Nanobody side chains at a helical face of an Oxalobacter DUF1799 protein

The site on this target, a DUF1799 domain-containing protein from Oxalobacter, posed a problem of mixed chemistry. Its mostly helical surface set alanine, valine, methionine and phenylalanine beside glutamate, lysine and arginine. A binder had to cover the greasy side chains while leaving the charged ones with either water or a suitable partner.

Target sequence: MRQDADDFLVWPENMETVGLFLSLETQWMMSNGLSGCFHVGLSYPALETAMRLMEIPDKPEMFKRIRVMELAALEVFDKKLKEVKNGR

Starting nanobody (VHH) sequence: EVQLVESGGGLVQPGGSLRLSCTASGMDSDPFGMGWYRQAPGNQRELAATIFVNGGTLYADSVKGRFTISRDKNTVYLQMNSLKPEDTAVYYCHLVEFDNNLRLQSYWGQGTQVTVSS

The structures, and every verdict on whether binding rose, fell or held, were computed rather than measured. Numbering runs sequentially along each chain, not by an antibody scheme. Each design was built from the best one so far, called the reference, and compared with it.

1. Predicted binding to the target under F98M was impaired. In the binder's CDR3, Phe98 had rested against target Ala73, Val76 and Phe77. Methionine kept Val76 and Phe77 but missed Ala73, while binder Phe32 traded target Phe21 for Val76. A flexible chain probably covered this hydrophobic stretch of helix less well than a flat ring. The starting design remained the reference.

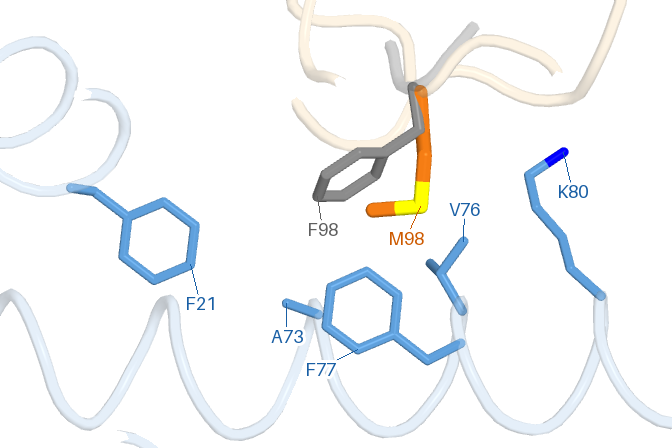
F98M beside target Phe21, Ala73, Val76, Phe77 and Lys80, with the old side chain gray, the new one orange and target residues blue. These views use one predicted model apiece and draw its polar contacts as dashes; the discussion ignores those that don't recur across predictions.

2. With the reference as the baseline, N54D sharply lowered predicted affinity. Binder Asn54, in CDR2, had lain against target Ala72 and Glu75, and the aspartate variant could not be placed reliably. Since the swap barely changed the shape, the likely trouble was a negative charge brought next to that glutamate. Asn54 was kept.

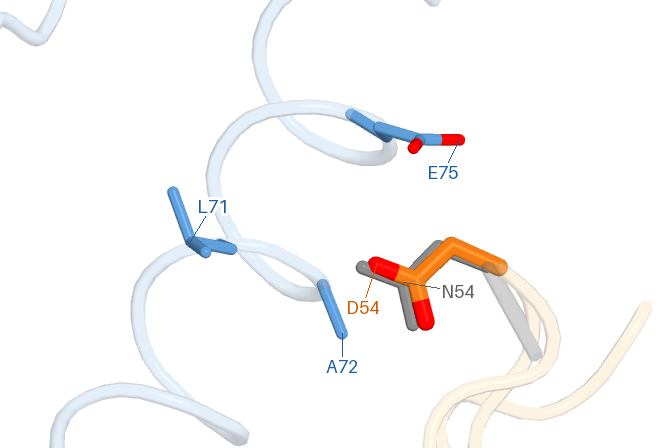
N54D overlaid on the earlier design's pose, with target Leu71, Ala72 and Glu75.

3. As for F32Y, the binder was predicted to end up binding better. Its CDR1 ring still met target Met69, Ala72 and Ala73, exchanged Phe21 for Val76, and now hydrogen-bonded to the Met69 backbone. A hydroxyl is costly to bury without a partner, and this one seemed to have found one. Elsewhere, binder Leu58 reached target Met69 and binder Asp61 formed a salt bridge with target Arg65, while binder Asn54 left target Glu75. This design became the reference.

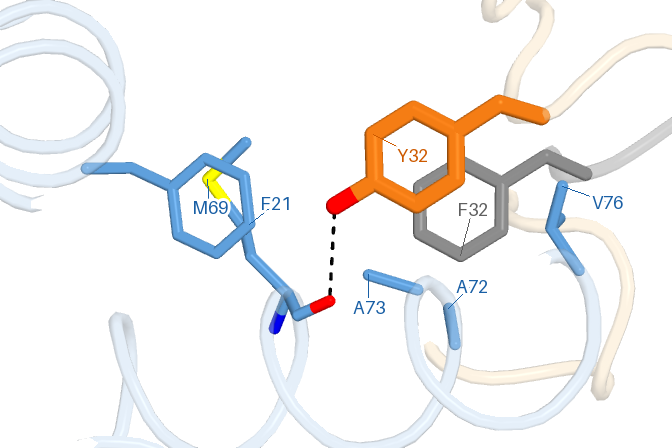
F32Y with target Phe21, Met69, Ala72, Ala73 and Val76.

4. The S106Y variant showed essentially unchanged binding in the prediction. Ser106 in the binder's CDR3 had only grazed target Arg2, whereas tyrosine lay against target Phe8 and Val18. Binder Leu47 also gained a backbone hydrogen bond to target Asn14. The added contacts brought no evident benefit, and the swap was not carried forward.

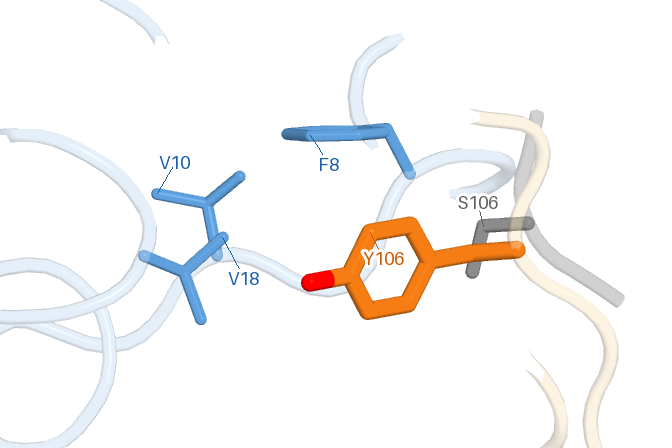
S106Y with target Phe8, Val10 and Val18.

5. Modelled binding under F98K was severely impaired. In the reference, binder Phe98 covered target Ala73, Val76 and Phe77 and made a backbone hydrogen bond to Lys80. The lysine variant gave no trustworthy arrangement of the complex. Its charge would presumably have had to shed water over a nonpolar patch, close to the target's own lysine. Phe98 stayed.

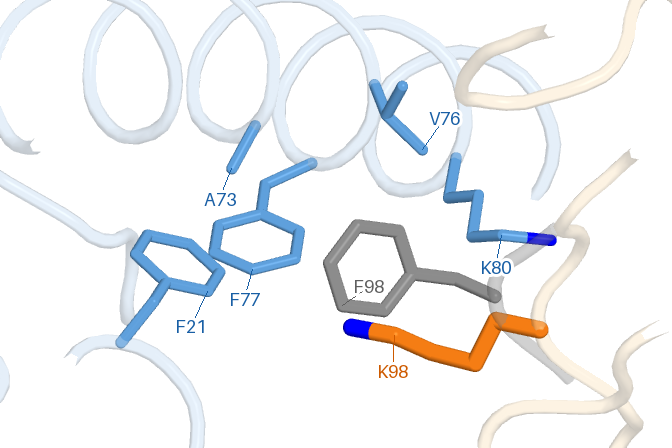
F98K overlaid on the earlier design's pose, with target Phe21, Ala73, Val76, Phe77 and Lys80.

6. Against the reference, F98E with Y107M greatly lowered computed affinity. Binder Glu98 formed a salt bridge with target Lys80 and still touched Val76, but gave up Ala73 and Phe77. Also in CDR3, Met107 lost the contacts Tyr107 had made with target Met1 and Arg2. The binder shifted, bringing its Tyr37 and His94 onto target Val18 and taking its Leu104 off target Leu22. The salt bridges from binder Asp30 and Asp61 to target Lys79 and Arg65, respectively, also broke. The swaps could not be blamed separately, though the result fitted the earlier losses on replacing Phe98. Both were dropped.

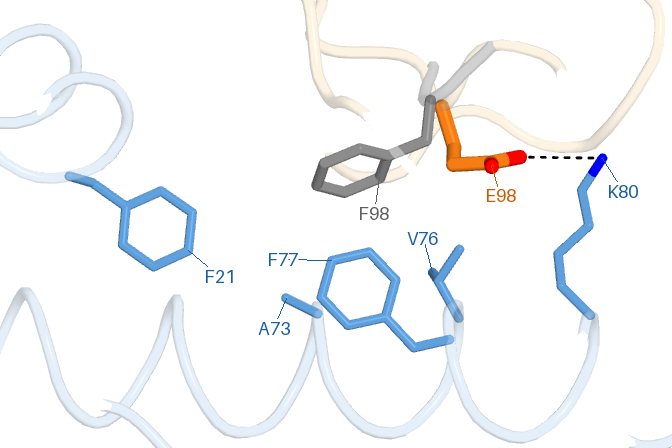
F98E with target Phe21, Ala73, Val76, Phe77 and Lys80.

7. With F52W and Y107F, the binder was expected to bind worse. Its CDR2 tryptophan met target Val68, Met69 and Ala72 just as Phe52 had, so the larger ring reached nothing new. Binder Phe107 had no lasting hold on target Met1 or Arg2. The binder's Asp30 and Asp61 salt bridges disappeared too, as did its Leu58 contact with target Met69. Either the added bulk or the missing hydroxyl could have been responsible, and neither swap was kept.

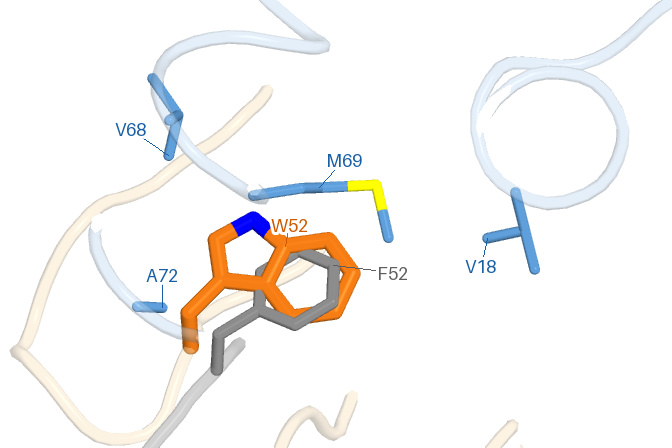
F52W with target Val18, Val68, Met69 and Ala72.

8. The variant with D30Y and V53L showed about the same predicted binding. In the binder's CDR1, tyrosine gave up the salt bridge to target Lys79 and found no stable replacement. In CDR2, Val53 had sat against target Ala72, whereas leucine merely brushed target Val76. That salt bridge therefore looked dispensable, unless one swap had offset the other. The reference did not change.

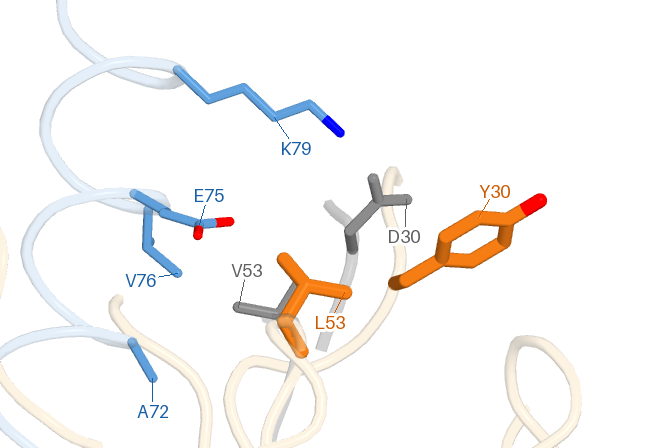
V53L and D30Y with target Ala72, Glu75, Val76 and Lys79.

9. Computed binding under L58F was impaired. Leu58, in the binder's CDR2, had touched target Arg65, Val68 and Met69, and phenylalanine kept these while adding Thr17. However, the salt bridge between binder Asp61 and target Arg65 was lost. The wider ring apparently did not repay the disturbance around it, though the contacts alone did not settle the cause. The swap was set aside.

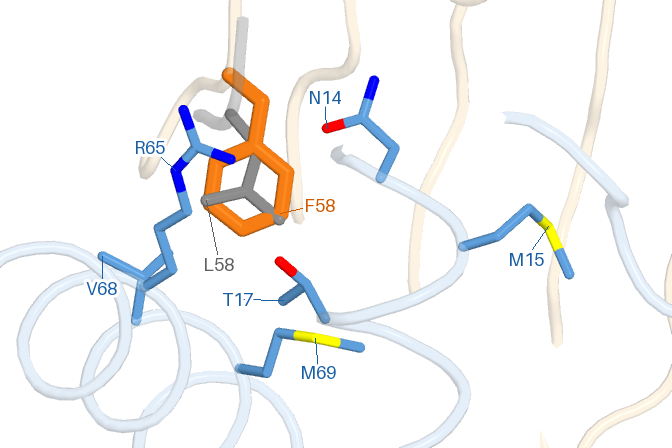
L58F with target Asn14, Met15, Thr17, Arg65, Val68 and Met69.

10. Relative to the reference, L58Y with V96L raised predicted affinity. Binder Tyr58 added target Thr17 to leucine's contacts with Arg65, Val68 and Met69. In CDR3, Val96 had made no consistent contact, but leucine, a carbon longer, reached target Val18. The binder settled into a new position with its framework Tyr37 and Trp108 against target Met15. Its Asp61 lost the bridge to target Arg65 and approached the like charge of target Asp58. Broader hydrophobic coverage plausibly outweighed those costs, although this comparison could not divide the credit. Both swaps joined Tyr32 in the new reference.

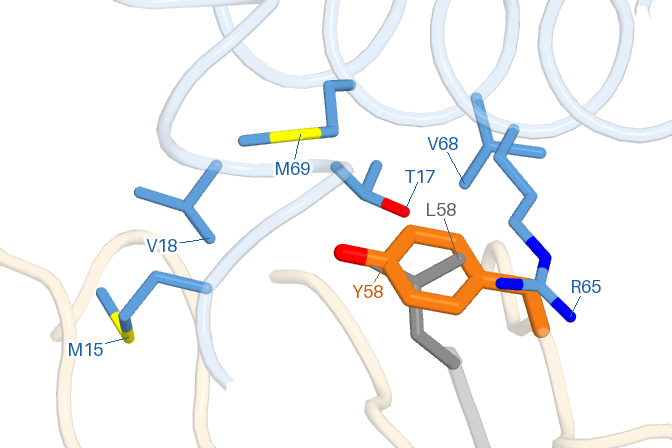
L58Y with target Met15, Thr17, Val18, Arg65, Val68 and Met69.

11. As for Y32F with Y58F, the binder ended up with far worse modelled binding. Each swap removed a hydroxyl. Binder Phe32 lost the hydrogen bond to the target's Met69 backbone and traded Val76 for Phe21. Binder Phe58 kept the same neighbours as the tyrosine, and binder Val53 moved against target Ala72. The missing hydrogen bond was the most visible suspect, but either swap could have contributed. Both tyrosines stayed.

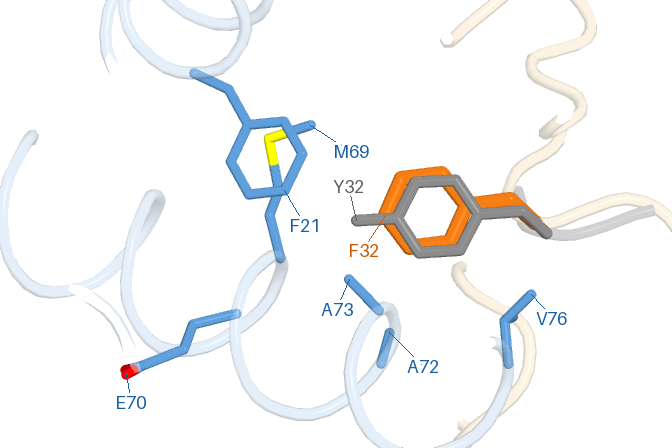
Y32F with target Phe21, Met69, Glu70, Ala72, Ala73 and Val76.

12. The V53L variant showed much poorer predicted binding. Binder Val53 had only skimmed target Ala72 and Val76, and leucine skimmed just Val76, a difference too small to explain the loss. The same swap had been tolerated alongside D30Y in design 8, so its effect seemed to depend on the rest of the binder. Val53 was retained.

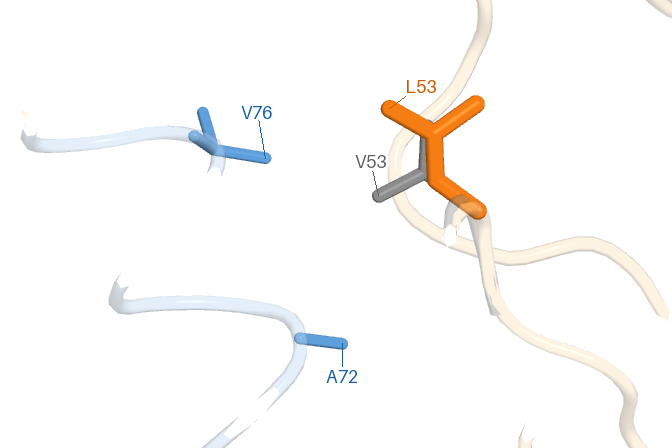
V53L with target Ala72 and Val76.

13. Expected binding under G56V and Y58F was heavily impaired. In the binder's CDR2, valine pressed against target Val68, which glycine had hardly reached, while Phe58 lost target Thr17. The binder moved, parting its Tyr32 from target Val76 and breaking its Tyr59 backbone hydrogen bond to target Arg65, though its Asp61 did leave target Asp58. A branched residue may have crowded the site or strained a loop suited to glycine, but the lost hydroxyl could also have mattered. Neither swap was adopted.

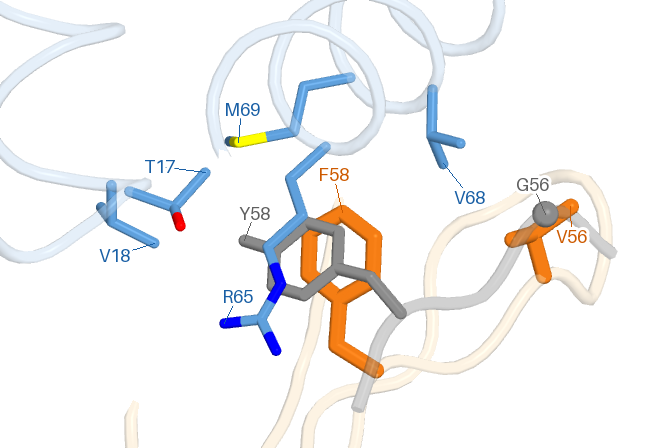
Y58F and G56V with target Thr17, Val18, Arg65, Val68 and Met69.

14. Compared with the reference, L96V lowered computed affinity by a wide margin. Binder Leu96 had leaned on target Val18, and with valine restored the complex could no longer be modelled with confidence. This undid half of design 10 and indicated that Tyr58 without Leu96 was not enough. The longer side chain was probably needed to span the gap to the target, and it was kept.

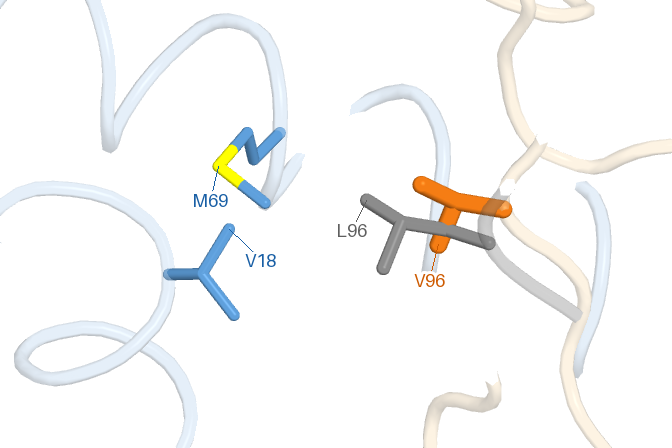
L96V with target Val18 and Met69.

15. With Y32F alone, the binder was predicted to bind far worse. Its ring still met target Met69, Ala72 and Ala73, but lost Val76 and the hydrogen bond to the Met69 backbone. Further away, binder Tyr58 came off target Thr17 and Val68, and binder Tyr59 lost its backbone bond to target Arg65. Together with design 3, this isolated the hydroxyl's value in two backgrounds and suggested that it helped seat CDR2 as well. Tyr32 stayed.

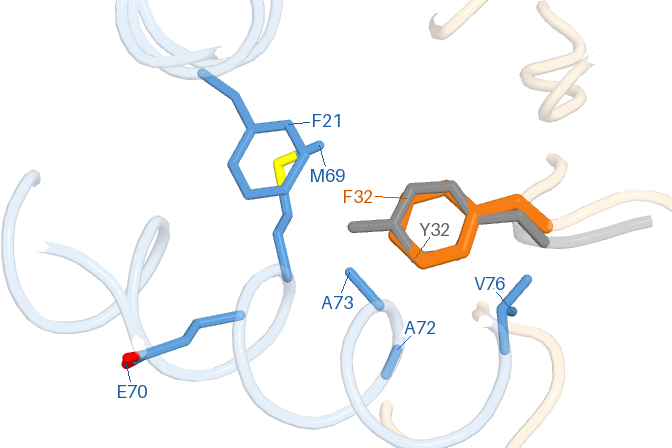
Y32F beside target Phe21, Met69, Glu70, Ala72, Ala73 and Val76.

16. The variant with N54M and F98W showed much poorer computed binding. Binder Asn54 had touched target Ala72, and binder Phe98 had covered target Ala73, Val76 and Phe77. No dependable pose emerged, so the new contacts were unknown. Either larger side chain might have been too much for a close fit against this helix, and both were rejected.

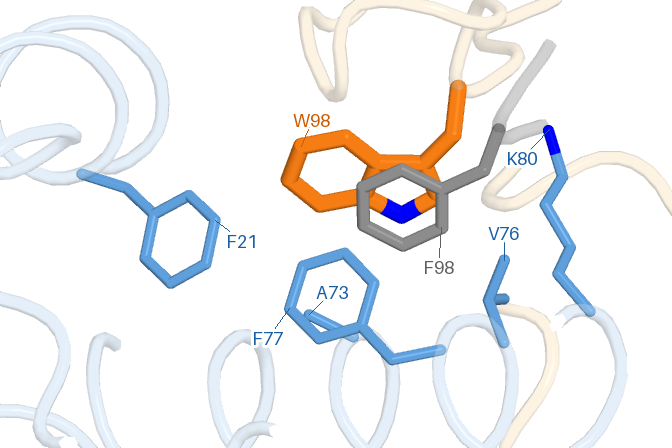
F98W with target Phe21, Ala73, Val76, Phe77 and Lys80.

The best overall was design 10, which carried F32Y, L58Y and V96L and was predicted to bind far better than the start.

Final sequence: EVQLVESGGGLVQPGGSLRLSCTASGMDSDPYGMGWYRQAPGNQRELAATIFVNGGTYYADSVKGRFTISRDKNTVYLQMNSLKPEDTAVYYCHLLEFDNNLRLQSYWGQGTQVTVSS

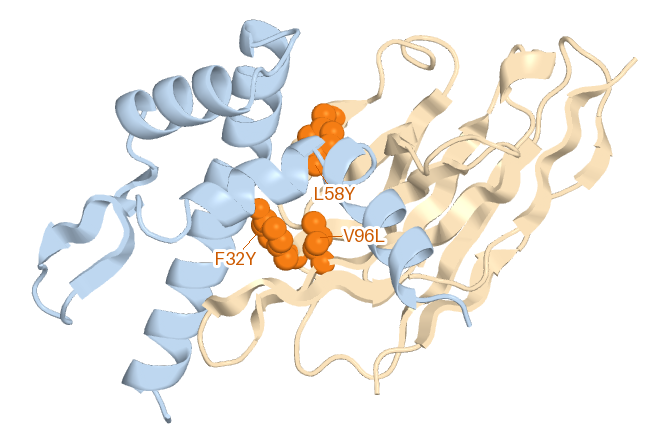
The whole final complex, with the target pale blue, the binder pale orange and the side chains that differ from the start as orange spheres.

Against this target, the predictions favored closely fitted aromatic and aliphatic side chains with a well-placed hydroxyl. The clearest preferences on the binder were tyrosine at 32 to hydrogen-bond with the target's Met69 backbone, leucine at 96 to reach target Val18, and phenylalanine at 98 to cover target Ala73, Val76 and Phe77. Tyrosine at 58 was favored in company with Leu96, though its own share was never established. Binder Phe52, Leu102 and Leu104 extended the hydrophobic face, with Tyr37 and Trp108 over target Met15, but none of these was tested alone.

The predictions went against charged residues or methionine at binder position 98, aspartate at 54 beside target Glu75, phenylalanine at 58 and, in the final background, leucine at 53. Tryptophan at 52 or 98, methionine at 54 and valine at 56 appeared only in losing pairs, so those warnings were less certain. Added contacts or a new salt bridge did not reliably improve predicted binding, and the favored combination kept Tyr32, Leu96 and Phe98 seated together.